The binder, an antibody Fv, covers a mixed surface on the NAD(P)H-dependent FMN-containing oxidoreductase YwqN from Bacteroidota. The surface includes a positively charged loop, an acidic stretch running out of a strand, and a partly hydrophobic helical face. All structures and statements about binding here come from computation, with no experimental measurement behind them.

Target sequence: MSNSVIIVGSSRKNGNTARIAETIAKQYKMDVIDLSDYQFSYYDYENKNKTDDFLPLMKQIIKKYDTLLFATPIYWYNMSGIMKVFFDRFSDLIRIEKDLGRQLRQKKMAVISNSHDLEKDLDYNFYIPFQKSAAYLGIQYLGNKHINADDPKELNDIELAFL

Starting Fv: VH: EVKLLESGGGLVKPGGSLKLSCTASGIDLYIAAASWVRQIPEKRLEWVASIRITDAKYYPDSVAGRFTISRDNVRNILYLQMSSLRSEDTALYYCARGRKFKYWGQGTLVTVSS VL: DIVMTQAAFSNPVTLGTSASISCRSTKSVDISDPDDDLYWYLQKPGQSPQLLIYQISNRASGVPNRFSSSGSGTDFTLRISRVEAEDVGVYYCAQRLNNSYTFGGGTKLEIK

Structure prediction before any mutation:
């Protein structure tokens, strides 16, 4: 069975990212992982937090899923704080769990963003950090989709051309 | 569709033991936190156990040392082993998934009575 | 030890009007700390609890926007605009600190 997951990095003030993820999950029959359900902290150069939830979560994600969709609001032209922390912790996969990190090679990823902006008005530089991270880790970047959080039609029926 | 189904409740004498089960379908228990929450009818909810993805386990003082949460990741089942049961443990026991308790089962009734 | 306090009953409300439910904690809630959170749940008659609000003010997926929540420190309020018959039930607040949860005693919402 081909398995895909939506990894939600929602802000504490914006429930629309979680709603968007559930809509996509129902339409495309994907699992949902909400990062706010886990205890993990900033990257630590001394690895004092290596026993938090990050490594067990990544181990299960890598074992179960071939395609990873990252869902995040746009705040100050960037991903949410919790999503940024999650990506920073990928350093653990390079320094501590190297064999686990190598298993990211040949996986696929995409980005789902939301804000009050229309897709046509979006600064597409927003996606460059995701694209560069994918390239560095050997992950195939499938594409991105932006959802206007102010448009109920976009929130309820979402088409993903890259799938 | 996500479903959580508790079982294993029943009548037990004080000092006795029971093992509750919660079977999940449509969602995997092992990738998220899972918990047991109990409720005496028309009274407040009380959290009684959680297990994290790390297998770390947490209990309030009211049940610590008497209850043990565990799971079978292959069968997608959450367990609550209860021992040294007391009358105040009489409640409807819910299984919940996720740290926010986003998914709940329907509960299984445990009655501790002489 | 955390104690969450709620009145057992709200004032009965007329359908279509607003209701407010208060919650007070003995321990200040700081949601900038990932180990500290504040939730609201609804338990409709004969049903399991359902998540309404997390992180003080975020609506869970599928929860109508007539539900809102605010507050800071130790005092929190759930507000329901345009109350509907399906909103009848008991509303619980809860605080999670680290890996422990404490529920309030619940507030029953009644329709006139």

Residues are numbered sequentially along each chain, without an antibody numbering scheme. Binder residues are marked VH or VL. In the starting model, VH meets the target's acidic stretch around Asp34 and Asp37, the adjoining Tyr38 and Gln39, and the helical face from Asp53 to Lys64. VL lies against the basic loop at target Arg12 and Lys13, and both chains reach target Glu22. Each candidate is compared with the parent, meaning the best design so far.

## Candidate 1: VH 30 and 54

With VH tyrosine 30 mutated to tryptophan and VH threonine 54 to leucine, computed binding goes down sharply. In the parent, VH Tyr30 in CDR-H1 rests against target Gln60, and VH Thr54 in CDR-H2 against target Asp53. The candidate cannot be placed reliably on the target, so its contacts are unknown. Tryptophan may be too bulky, or leucine may suit a neighbouring carboxylate poorly, but the pair does not separate these possibilities. Neither mutation is kept.

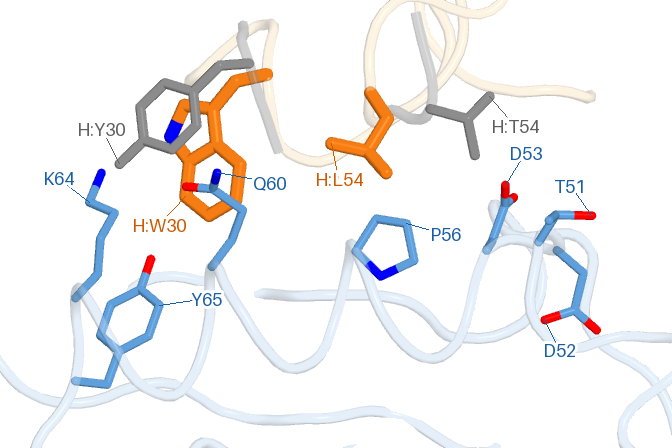
VH tyrosine 30 to tryptophan and threonine 54 to leucine are shown near target Asp53, Pro56, Gln60 and Lys64, with old side chains in gray, new ones in orange and target residues in blue. The close-ups each come from a single predicted structure, whose polar contacts are dashed; the description keeps to bonds found in a majority of the models.

## Candidate 2: VL 32

VL serine 32 to aspartate, in CDR-L1, improves the modelled interface. Neither side chain makes a lasting contact with the target. Elsewhere, hydrogen bonds from VL Asn58 to the backbone of target Lys13 and from VL Ser61 to target Glu22 disappear, so the contacts do not account for the gain. A negative charge near the target's basic loop may help through longer-range attraction. This candidate becomes the parent.

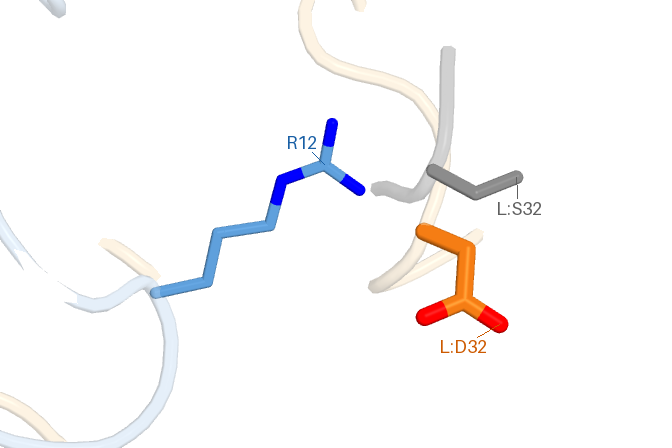
VL serine 32 to aspartate is shown with target Arg12.

## Candidate 3: VH 99

Mutating VH arginine 99 to tyrosine, in CDR-H3, sends computed binding far down. The parent's arginine lies against target Asp37 and hydrogen-bonds to the backbone of target Tyr38. With tyrosine, no dependable binding arrangement emerges. A long, flexible, positive side chain probably fits this acidic region in a way that a rigid, neutral ring cannot. VH Arg99 stays.

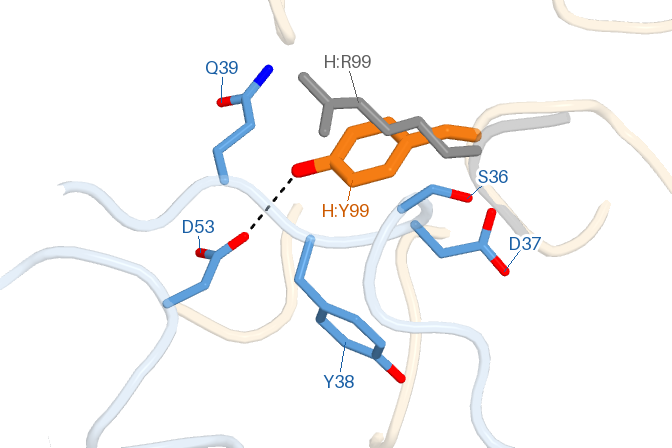
VH arginine 99 to tyrosine is shown among target Ser36, Asp37, Tyr38, Gln39 and Asp53.

## Candidate 4: VH 52 and 100

When VH arginine 52 is changed to tyrosine and VH lysine 100 to glycine, the modelled interface deteriorates severely. In the parent, VH Arg52 in CDR-H2 forms a salt bridge with target Asp53, and both touches and hydrogen-bonds to target Gln39. VH Lys100 in CDR-H3 pairs with target Asp34 and Asp37. The candidate's position on the target is too uncertain to read contacts from. Removing positive charge opposite both acidic sites is a plausible cause, although each mutation's share is unknown. Both are discarded.

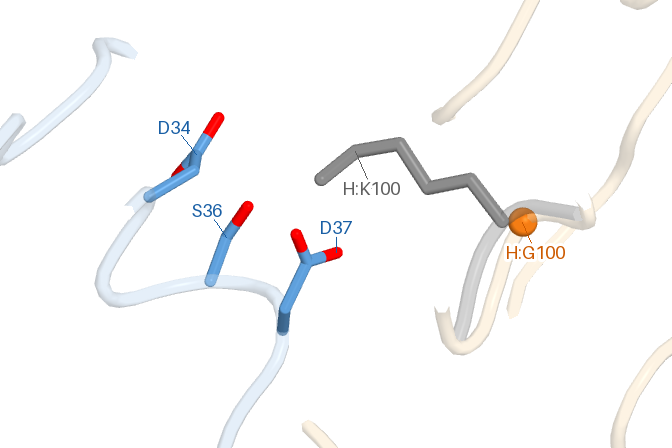
VH lysine 100 to glycine is shown near target Asp34, Ser36 and Asp37, with the candidate laid onto the parent's pose.

## Candidate 5: VH 54

Computed binding goes up with VH threonine 54 to serine. Threonine only rests against target Asp53, whereas serine hydrogen-bonds to it. Losing the methyl group may let the hydroxyl turn toward the aspartate. A preference for a small polar residue would also fit the result with leucine in candidate 1, though that mutation was not tested alone. Further away, VH Arg99 gains a hydrogen bond to target Gln39 and VL Asp32 forms a salt bridge with target Lys13, and these may contribute. The serine is carried forward in the new parent.

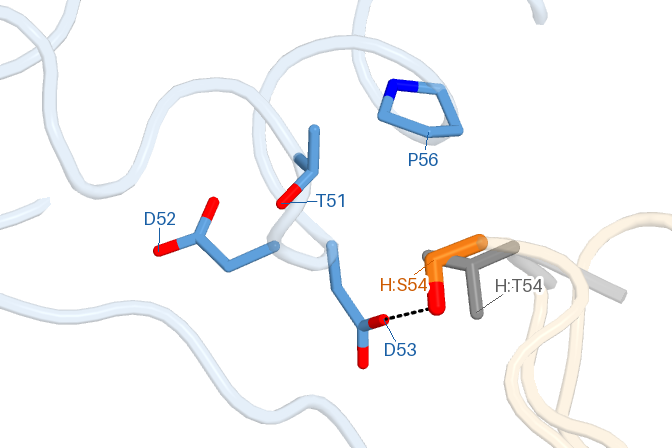
VH threonine 54 to serine is shown beside target Thr51, Asp52, Asp53 and Pro56.

## Candidate 6: VL 58

VL asparagine 58 to glutamine, in CDR-L2, leaves computed binding about level. The asparagine hydrogen-bonds to the backbone of target Arg12, while the longer glutamine reaches the backbone of target Gly15. One backbone partner appears to serve as well as the other. The parent is retained.

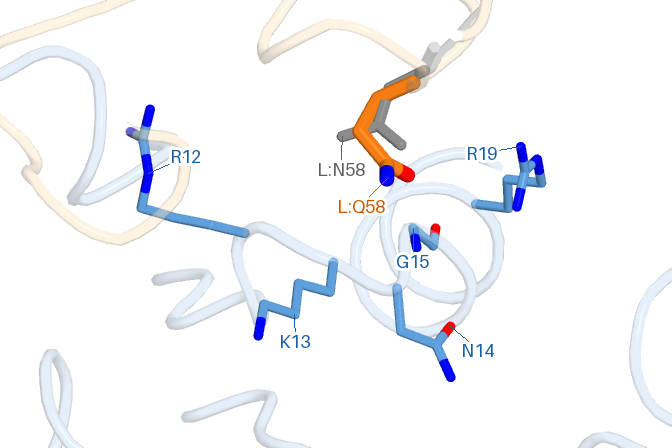
VL asparagine 58 to glutamine is shown with target Arg12, Lys13, Asn14, Gly15 and Arg19.

## Candidate 7: VH 100

The modelled interface deteriorates on mutating VH lysine 100 to leucine. The lysine's salt bridge with target Asp37 gives way to a glancing contact, and VL Ser61 no longer rests against target Glu22. Leucine offers an aspartate neither charge nor a hydrogen bond, which probably explains the decline. This single mutation suggests that losing the lysine also contributes to the result of candidate 4. VH Lys100 is kept.

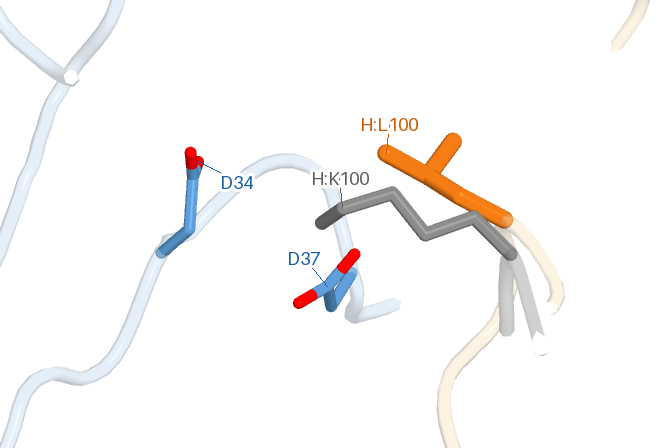
VH lysine 100 to leucine is shown opposite target Asp34 and Asp37.

## Candidate 8: VL 31

With VL isoleucine 31 changed to glutamate, in CDR-L1, computed binding holds roughly steady. The backbone hydrogen bond from this position to target Arg12 persists, as it does not need a particular side chain. The isoleucine's contact with target Lys13 is lost, along with the salt bridge between VL Asp32 and that lysine. The glutamate forms no salt bridge of its own, so extra negative charge near the basic loop is not automatically useful. The mutation is not adopted.

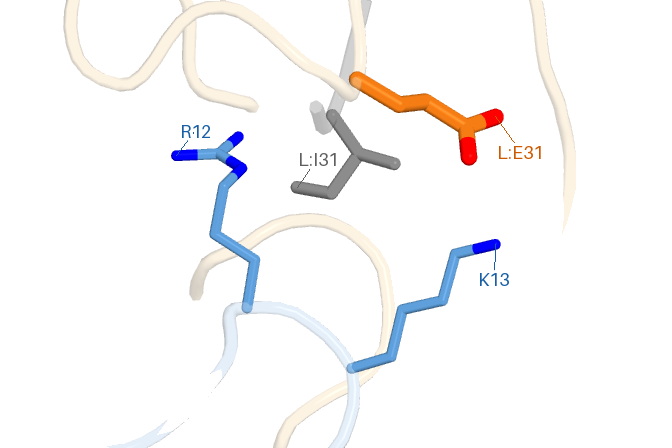
VL isoleucine 31 to glutamate is shown near target Arg12 and Lys13.

## Candidate 9: VL 36

VL aspartate 36 to asparagine, also in CDR-L1, makes no appreciable difference to the modelled interface. Both residues hydrogen-bond to target Arg12 through the binder's backbone. The side chain's charge therefore seems to matter little here, and the parent stands.

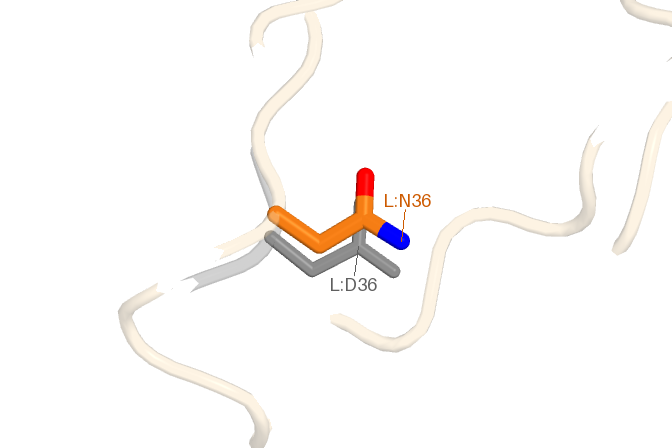
VL aspartate 36 to asparagine is shown with no target residue close enough to be drawn.

## Candidate 10: VL 32

Replacing VL aspartate 32 with phenylalanine brings computed binding down. The aspartate forms a salt bridge with target Lys13, whereas the ring simply lies against that lysine. Aspartate has now outperformed both serine and phenylalanine, which suggests that this position favors negative charge. The particular salt bridge may not be the whole reason, since it is absent in candidate 2 and is lost without evident cost in candidate 8. VL Asp32 remains.

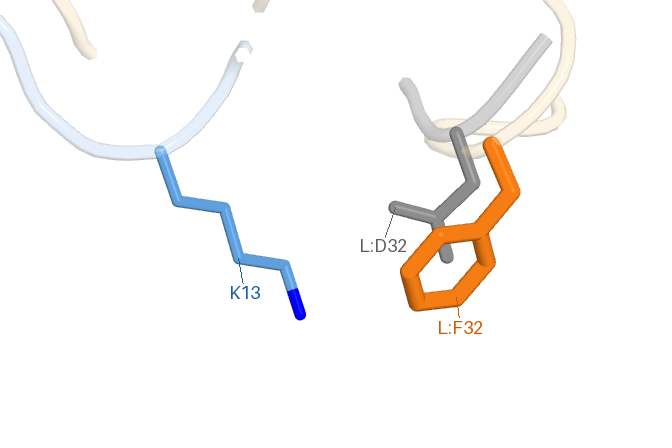
VL aspartate 32 to phenylalanine is shown beside target Lys13.

## Candidate 11: VH 102

For VH lysine 102 to histidine, in CDR-H3, computed binding is essentially unchanged. The lysine forms a salt bridge with target Glu22, and the shorter, largely neutral histidine keeps no regular contact with the target. This ion pair apparently contributes less than the one made by VH Lys100, perhaps because water competes for it. The parent carries on with lysine.

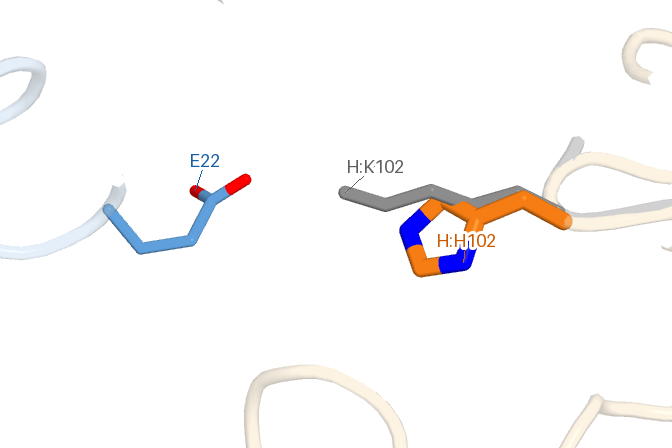
VH lysine 102 to histidine is shown with target Glu22.

## Candidate 12: VH 31 and 98

The modelled interface improves with VH isoleucine 31 to methionine, in CDR-H1, together with VH glycine 98 to threonine, in CDR-H3. Methionine preserves the isoleucine's backbone hydrogen bond to target Tyr38 and its packing against target Gln60. Threonine just grazes target Asp37, where glycine has no persistent contact. These small differences do not explain the gain. The flexible methionine may fit the helical face better, or threonine may stiffen CDR-H3, but neither can be credited separately. Both mutations pass into the new parent.

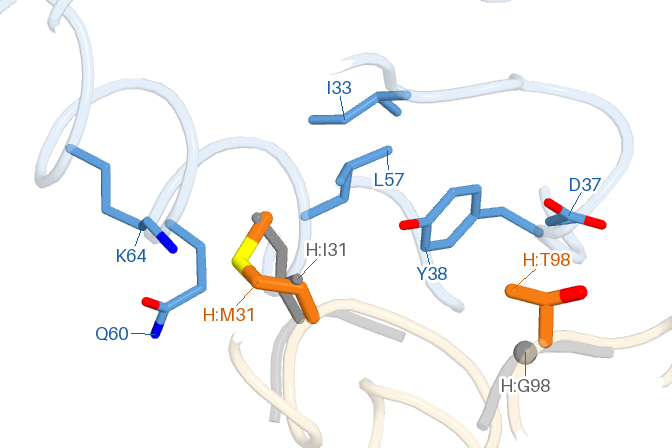
VH isoleucine 31 to methionine and glycine 98 to threonine are shown among target Ile33, Asp37, Tyr38, Leu57, Gln60 and Lys64.

## Candidate 13: VH 55

VH aspartate 55 to glycine, in CDR-H2, leaves the modelled interface about as good as the parent's. Neither residue engages the target consistently, which probably explains the tolerance. The hydrogen bond from VH Arg99 to target Gln39 disappears without a clear penalty. The mutation is not taken forward.

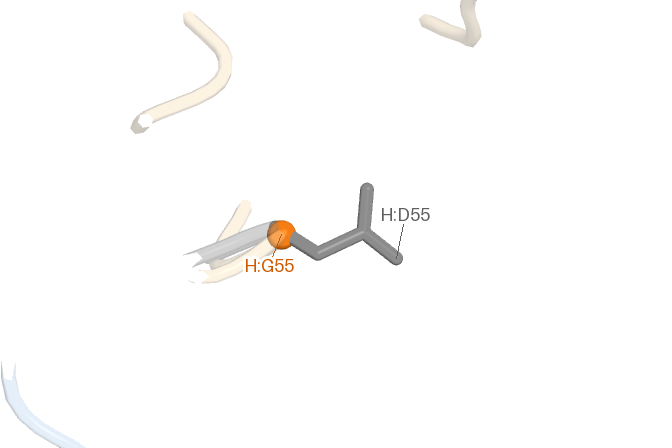
VH aspartate 55 to glycine is shown without target residues, none being near enough to draw.

## Candidate 14: VL 31

Computed binding stays much the same after VL isoleucine 31 is mutated to valine. The backbone hydrogen bond to target Arg12 again survives. VL Asp37 gains a salt bridge with target Arg12 while VL Asp32 loses its bridge with target Lys13, and these changes may offset each other. With glutamate also tolerated, position 31 appears to act mainly through its backbone. The parent is unchanged.

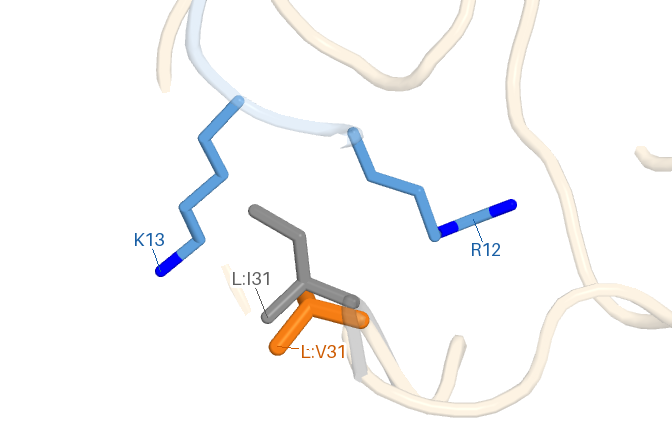
VL isoleucine 31 to valine is shown near target Arg12 and Lys13.

## The final design

The best design overall is candidate 12. It carries VL serine 32 to aspartate, VH threonine 54 to serine, VH isoleucine 31 to methionine and VH glycine 98 to threonine. Its computed binding is far above that of the starting Fv, and its interface is predicted with confidence.

Final Fv: VH: EVKLLESGGGLVKPGGSLKLSCTASGIDLYMAAASWVRQIPEKRLEWVASIRISDAKYYPDSVAGRFTISRDNVRNILYLQMSSLRSEDTALYYCARTRKFKYWGQGTLVTVSS VL: DIVMTQAAFSNPVTLGTSASISCRSTKSVDIDDPDDDLYWYLQKPGQSPQLLIYQISNRASGVPNRFSSSGSGTDFTLRISRVEAEDVGVYYCAQRLNNSYTFGGGTKLEIK

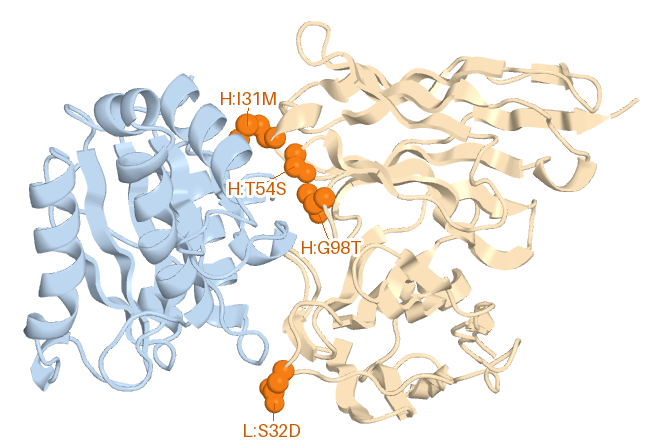
The whole final complex is shown with the target in pale blue, the binder in pale orange and the side chains that differ from the start as orange spheres.

## What the target favors

The predictions favor positive side chains opposite the target's central aspartates. VH Lys100 pairs with target Asp34 and Asp37, and VH Arg99 lies against target Asp37 while hydrogen-bonding to the backbone of target Ser36 and Tyr38. Target Asp53 is met by a small hydroxyl residue, VH Ser54, and by VH Arg52, whose importance is not tested in isolation.

Along the helical face, the final model uses hydrophobic and aromatic packing. VH Ile53 covers target Tyr38, Pro56 and Leu57, while VH Tyr30 and Met31 meet target Gln60. VH Met31 and Thr98 are supported only as a pair.

Facing the basic loop at target Arg12 and Lys13, the predictions favor aspartate at VL 32, alongside backbone hydrogen bonds from CDR-L1. VL 31, 36 and 58 and VH 55 and 102 tolerate the substitutions tried, without predicted gain.

The changes to avoid are those that trade a charge for a neutral ring or hydrophobic side chain at VH 99, VH 100 or VL 32. The models also strongly disfavor tryptophan at VH 30 combined with leucine at VH 54, and tyrosine at VH 52 combined with glycine at VH 100.